Biochemist: How does a small helical protein cover a patch of β-strands where greasy side chains lie among arginines? It has to bury the first kind while accommodating the charge of the second. Our target is a Streptomyces type II toxin-antitoxin system toxin of the RelE/ParE family.

The target sequence is: MYKLRYSPPVEAVWDSLPDQARDEFTRAIAAACDDPWKHTKPRGEDPRDVRRILHLQHTVAGLLIMEAATFGRIYVDSLDYLS

The starting 94-residue minibinder is: ESTAEKLLKKLKKILASLEKNESYSSSDQFAKIMKELLQVLEAVKEVLKKDQKEDDIEEIKKVAYDVIKLLRKPHKSESTDWIVDEFLEEFKDL

Predicted structure:
Amino acid sequence: MYKLRYSPPVEAVWDSLPDQARDEFTRAIAAACDDPWKHTKPRGEDPRDVRRILHLQHTVAGLLIMEAATFGRIYVDSLDYLS
Amino acid sequence: ESTAEKLLKKLKKILASLEKNESYSSSDQFAKIMKELLQVLEAVKEVLKKDQKEDDIEEIKKVAYDVIKLLRKPHKSESTDWIVDEFLEEFKDL
């Protein structure tokens, strides 16, 4: 299980999302925290790239995965609403 | 070799690498350095759970601050500065 971190600008976007978009992102990010390698795509062609993209119907987010010995963190460094 | 001495060696190795400054050009290298910092932070928290105080903890914090300053150099990725700032605050809160 990975711990989630996000910037104040990302938090502002997250809080402003329409209910459907917010619910979709919240569920998807929860799945990514359980297993980010399975539930996100790499930004480039390297499947092990720690920079991930979470592209959903209503949002797209940039993630950075960091792993420590006993736990990991996922940083949401961008979140964009798709109309 | 104590846990604190191992952590300090790791941080000094990172610092020396960053002081050369010319090899740090990719997000992959940034992520590897931040992974090492997270491991150090985790290990220091474990030491502090045992209610132990060592002079080496303060030295670890000082070296970690120097690493963090180099990661925030102008003209690096600005989108990652908030992540570096969070690590700075976590080390300050130790």

Structural biologist: Its helices 2 and 4 face that patch. All the structures are computed, and the effect of each change is inferred from a prediction of the interface, not measured.

Biochemist: What does p.Ser27Pro do in the binder's helix 2?

Structural biologist: Predicted binding is essentially unchanged. Ser27 hydrogen-bonds to target Arg51, whereas proline just rests against it. That bond seems dispensable, or the packing makes up for it. The starting sequence remains the working design.

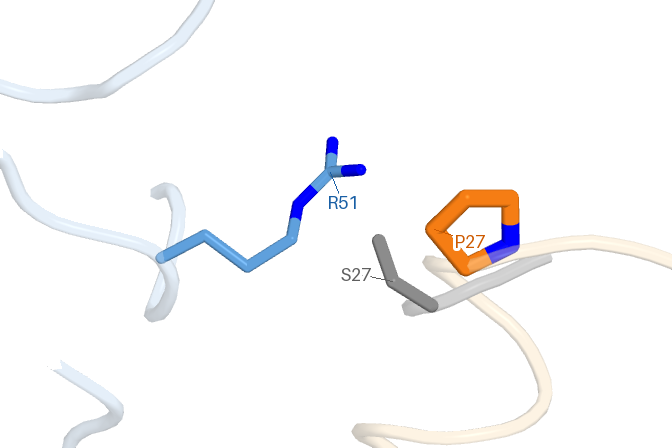
The change p.Ser27Pro beside target Arg51, with the old side chain gray, the new one orange and target residues blue. Only one of the repeated predictions is pictured each time, with dashes for its possible hydrogen bonds; some don't hold up in repeat predictions, and the text doesn't count them.

Biochemist: And p.Phe30Leu/p.Leu38Gln/p.Ile83Asn, across helices 2 and 4?

Structural biologist: The calculation disfavors it, and cannot place the variant with confidence. In the working design, Phe30 grazes target Leu64, Leu38 lies against target Met66, Ala68, Phe71 and Arg73, and Ile83 meets target Tyr75. Polar amides probably suit those largely nonpolar contacts poorly, though no single change can be blamed.

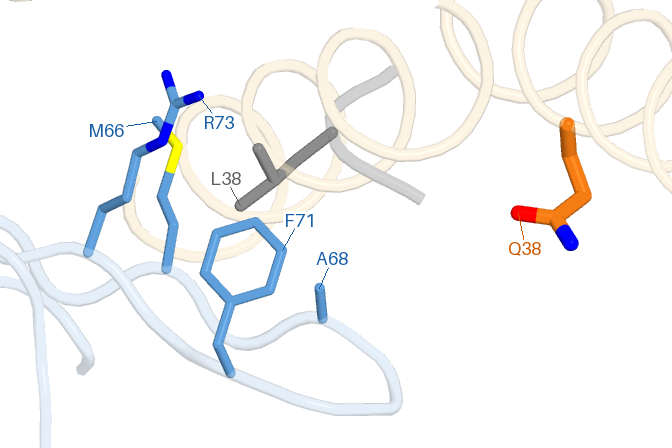
The change p.Leu38Gln, laid onto the earlier design's pose, with target Met66, Ala68, Phe71 and Arg73.

Biochemist: How does p.Met34Ser fare in helix 2?

Structural biologist: It is predicted to bind worse, with no reliable docking arrangement. Binder Met34 nestles against target Met66. Serine is short, polar and less inclined to form a helix, so it may weaken either that contact or the helix itself. We keep methionine.

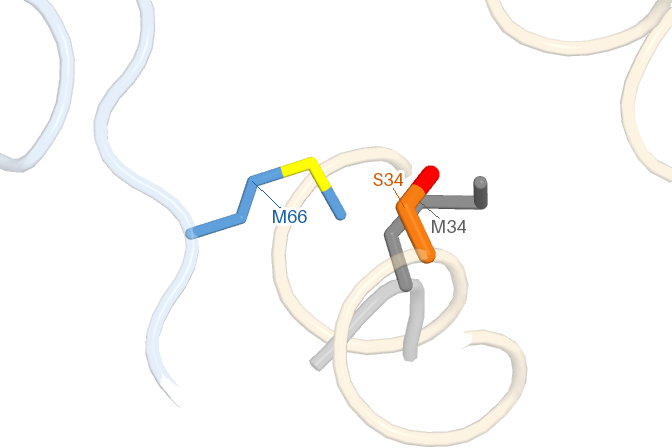
The change p.Met34Ser next to target Met66.

Biochemist: What about p.Ile68Leu, in helix 3?

Structural biologist: Predicted binding is greatly improved, and this becomes the working design. Neither residue makes a lasting contact with the target, so the interface contacts don't explain it. Leucine fits helices more readily than β-branched isoleucine and might settle the binder's fold, but that is conjecture.

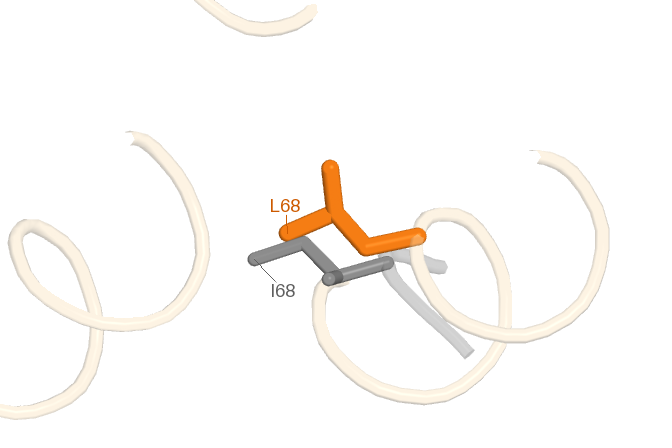
The change p.Ile68Leu, with no target residue near enough to be drawn.

Biochemist: Next is p.Pro74Lys/p.Ile83Val/p.Phe87Leu, in a loop and helix 4.

Structural biologist: That is strongly disfavored by the calculation, and its placement is uncertain. Binder Pro74 has no regular target partner, while Ile83 and Phe87 start out against target Tyr75 and Met66. Trimming both could loosen the packing, and losing proline could make the loop floppier. The trial can't separate these effects, and all three changes are dropped.

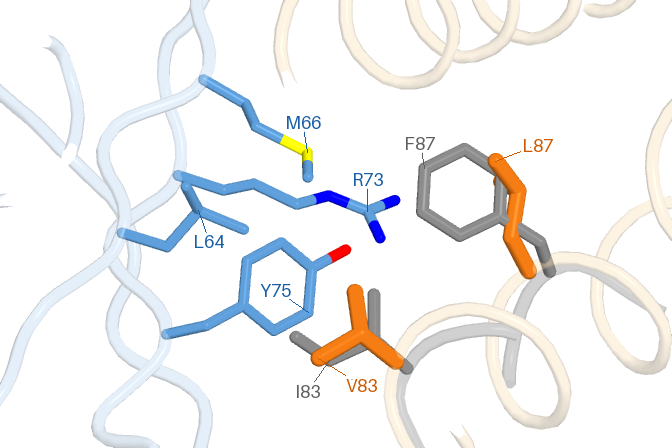
The changes p.Ile83Val and p.Phe87Leu with target Leu64, Met66, Arg73 and Tyr75.

Biochemist: What comes of p.Ala31Ile/p.Trp82Phe/p.Glu86Asp, on helices 2 and 4?

Structural biologist: The variant is predicted to bind far better, and all three changes enter the working design. Where Ala31 only brushes target Val50 and Leu64, isoleucine packs against both and against Arg51. Phe82 keeps tryptophan's contacts with target Arg5, Tyr6, Ser7 and Tyr75, and adds Val76 and Asp77. Glu86 forms a salt bridge with target Arg5; the shorter aspartate bridges both Arg5 and Arg73, and hydrogen-bonds to Tyr75.

Helix 2 also adjusts its contacts. Lys35 gains target Val50 and Met66, Leu38 trades target Arg73 for Glu67, and Met34 and Glu42 ease off target Met66 and Ala69, respectively. Fuller packing and a better-placed charge are plausible reasons for the gain, but the credit belongs to the set.

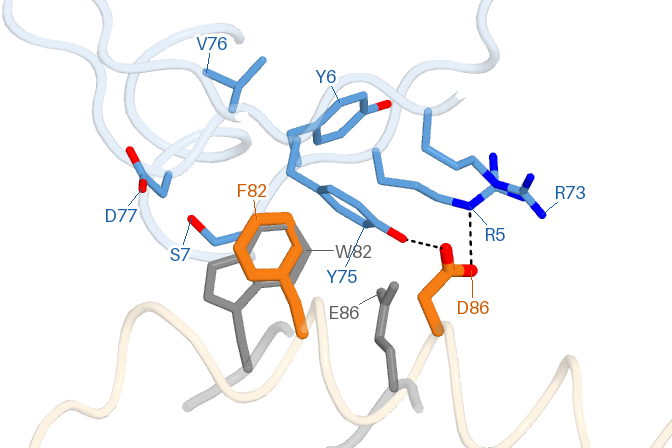
The changes p.Trp82Phe and p.Glu86Asp among target Arg5, Tyr6, Ser7, Arg73, Tyr75, Val76 and Asp77.

Biochemist: How does the calculation treat p.Leu41Met, in helix 2?

Structural biologist: It is disfavored, so leucine stays. Leu41 sits against target Phe71, whereas methionine only skims target Arg73. Binder Phe87 loses Phe71 too, and binder Lys45 comes near the like charge of Arg73. Although binder Glu42 picks up Phe71, compact leucine seems to support the packing around that ring better than a flexible chain does.

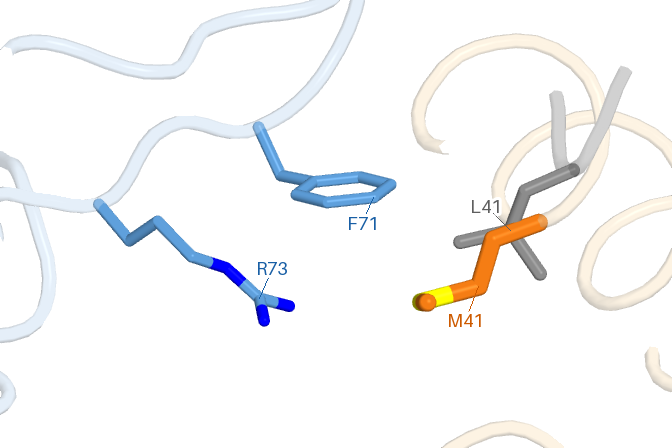
The change p.Leu41Met near target Phe71 and Arg73.

Biochemist: And p.Glu36Thr/p.Glu42Ser/p.Ile83Val, again on helices 2 and 4?

Structural biologist: Predicted binding is reduced, and the working design stands. Binder position 36 has no consistent contact either way. Glu42 lies along target Ala68 and Thr70 and hydrogen-bonds to Thr70, including its backbone; serine hardly reaches Ala68. Val83 retains target Tyr75 and adds Leu64. The lost hydrogen bonds are a reasonable suspect, though not an isolated one.

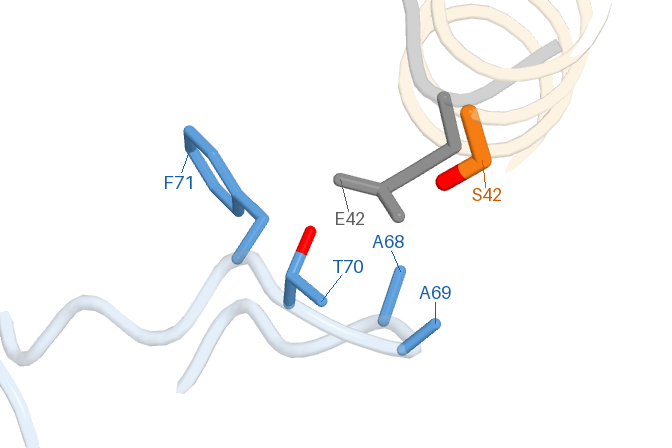
The change p.Glu42Ser beside target Ala68, Ala69, Thr70 and Phe71.

Biochemist: What happens with p.Asp28Arg/p.Lys35Glu/p.Glu42Asp, all in helix 2?

Structural biologist: This one is predicted to bind worse and is set aside. Asp28 pairs with target Arg51, while arginine brings a like charge and finds no stable partner. Lys35 lies across target Val50 and Met66, but glutamate merely grazes Val50 and Ile65. Asp42 keeps the hydrogen bonds to target Thr70 and adds one to the Ala69 backbone. That points toward the two charge reversals, without proving it.

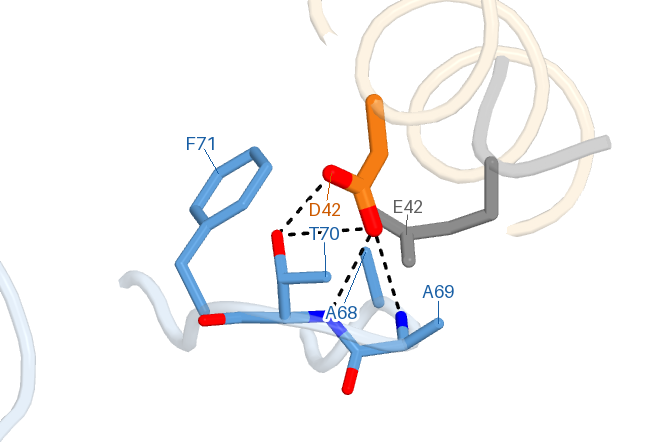
The change p.Glu42Asp with target Ala68, Ala69, Thr70 and Phe71.

Biochemist: What does p.Leu38Phe do in that helix?

Structural biologist: Predicted binding is sharply reduced. Leu38 fits against target Met66, Glu67, Ala68 and Phe71; phenylalanine keeps only Met66 and Phe71. Binder Lys35 and Leu41 lose their packing too, despite new contacts from binder Gln39 and Glu42. The ring is probably too bulky or too flat for this spot, and leucine is retained.

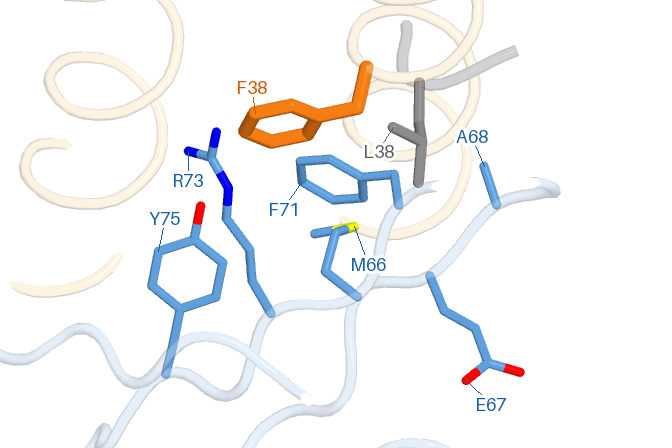
The change p.Leu38Phe with target Met66, Glu67, Ala68, Phe71, Arg73 and Tyr75.

Biochemist: And p.Glu90Gln, in helix 4?

Structural biologist: The calculation is about indifferent to it. Glutamine preserves the packing against target Phe71 but gives up the salt bridge to target Arg73. That bridge appears to add little, perhaps because binder Asp86 also pairs with Arg73. The working design keeps Glu90.

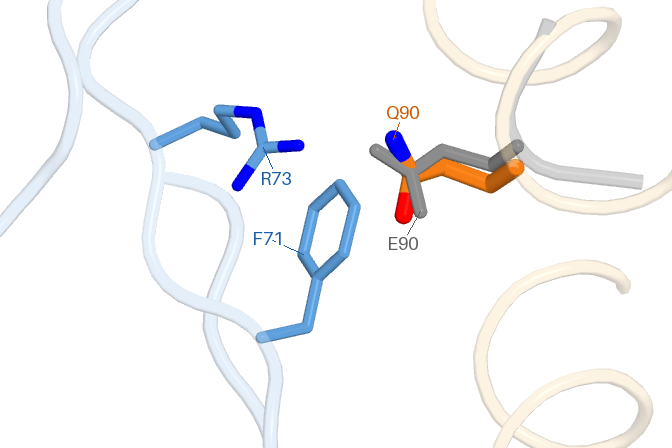
The change p.Glu90Gln beside target Phe71 and Arg73.

Biochemist: What about p.Asp86Gly, one turn earlier?

Structural biologist: It is predicted to bind much worse, so aspartate stays. Glycine has no side chain to bridge target Arg5 and Arg73 or to bond with Tyr75. Binder Lys35 and Phe87 also lose packing, and binder Lys45 approaches Arg73. Aspartate seems to organize this polar cluster, although glycine may destabilize the helix as well.

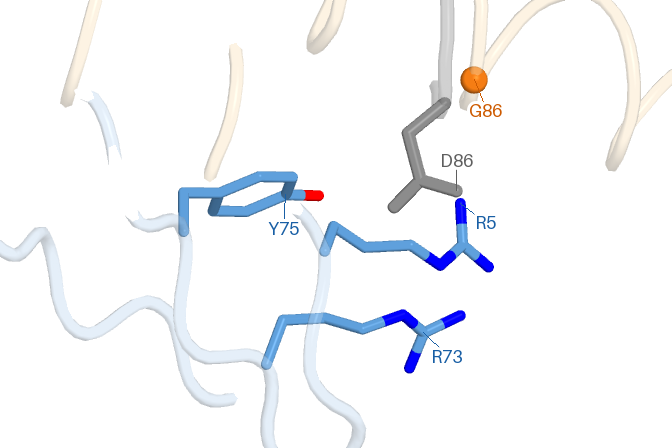
The change p.Asp86Gly with target Arg5, Arg73 and Tyr75.

Biochemist: How does p.Glu42Ser/p.Phe82Tyr/p.Ile83Val fare?

Structural biologist: The calculation disfavors the combination, and it is not kept. Ser42 again lacks the hydrogen bonds to target Thr70. Tyr82 holds phenylalanine's contacts with target Arg5, Tyr6, Ser7 and Tyr75, and now hydrogen-bonds to the backbone of Val76 and Asp77. Val83 still meets Tyr75. Since the serine and valine also appear together in an earlier disfavored variant, tyrosine need not be at fault.

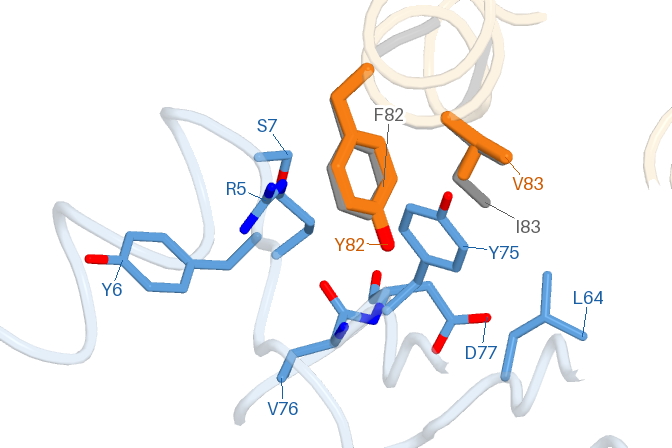
The changes p.Phe82Tyr and p.Ile83Val with target Arg5, Tyr6, Ser7, Leu64, Tyr75, Val76 and Asp77.

Biochemist: And p.Ser27Asn/p.Met34Phe/p.Phe87Tyr?

Structural biologist: Predicted binding is greatly reduced, with no trustworthy model of the complex. In the working design, which stands, Ser27 bonds to target Arg51, Met34 just brushes target Met66, and Phe87 rests on target Phe71. All three replacements are larger, so crowding is possible, but there are no dependable new contacts to show it.

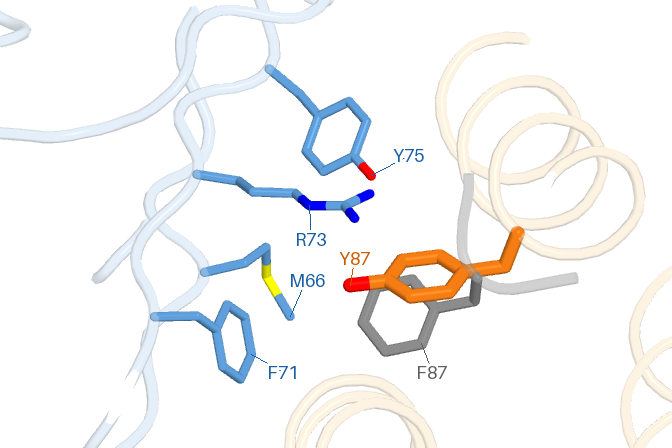
The change p.Phe87Tyr with target Met66, Phe71, Arg73 and Tyr75.

Biochemist: What is the result for p.Leu41His/p.Asp86Asn/p.Phe87Leu?

Structural biologist: It is heavily disfavored by the calculation, which leaves the binder's position unresolved. Binder Leu41 and Phe87 both pack against target Phe71, and the changes make one more polar and the other smaller. Asparagine resembles Asp86 in shape but lacks the charge for salt bridges with target Arg5 and Arg73. Any of these could contribute, and none is adopted.

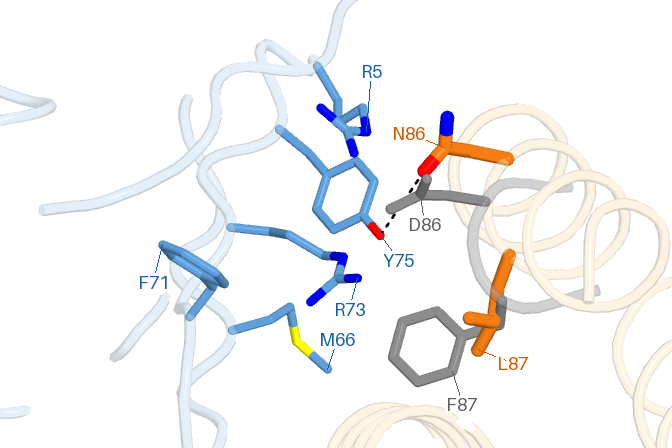
The changes p.Asp86Asn and p.Phe87Leu with target Arg5, Met66, Phe71, Arg73 and Tyr75.

Biochemist: And p.Leu38Phe/p.Leu41Met/p.Glu42Ser, together in helix 2?

Structural biologist: The variant is predicted to bind far worse and is dropped. Phe38 loses target Glu67 and Ala68 while reaching Arg73 and Tyr75. Met41 keeps target Phe71 this time, though binder Phe87 loses it. Ser42 touches target Ala68 without bonding to Thr70. The first two changes are each disfavored alone, and combining them with serine brings no rescue.

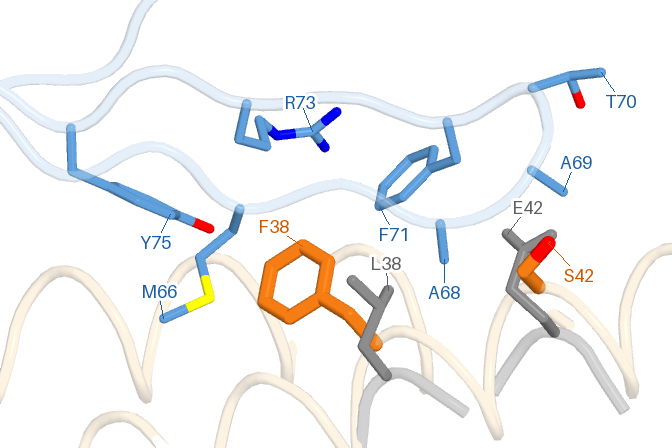
The changes p.Leu38Phe and p.Glu42Ser with target Met66, Ala68, Ala69, Thr70, Phe71, Arg73 and Tyr75.

Biochemist: Which design comes out best overall?

Structural biologist: The one carrying p.Ala31Ile/p.Ile68Leu/p.Trp82Phe/p.Glu86Asp. It has a confidently modelled interface and is predicted to bind far better than the start.

Its sequence is: ESTAEKLLKKLKKILASLEKNESYSSSDQFIKIMKELLQVLEAVKEVLKKDQKEDDIEEIKKVAYDVLKLLRKPHKSESTDFIVDDFLEEFKDL

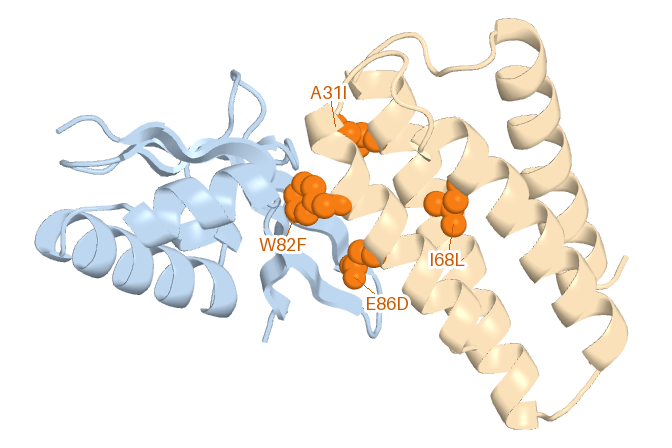
The whole final complex, with the target pale blue, the binder pale orange and side chains that differ from the start as orange spheres.

Biochemist: So what does this target want from a binder?

Structural biologist: The predictions favor close-fitting nonpolar side chains with well-placed acids. On helix 2, that means leucines at 38 and 41 against the target's Met66 to Phe71 stretch. On helix 4, it means Asp86 between target Arg5 and Arg73. Away from the interface, they favor leucine at binder position 68.

Other preferences rest on grouped changes and are less certain. These are binder Ile31 and Lys35 over target Val50, Asp28 by target Arg51, and an acid at 42 bonding to target Thr70. They also include an aromatic ring at 82 across the target's Arg5 to Ser7, Ile83 on target Tyr75, and Phe87 on target Phe71.

Binder positions 27 and 90 tolerate proline and glutamine, respectively, so not every polar bond seems to count. The predictions argue against serine at 34, methionine at 41 and, most strongly, phenylalanine at 38 or glycine at 86.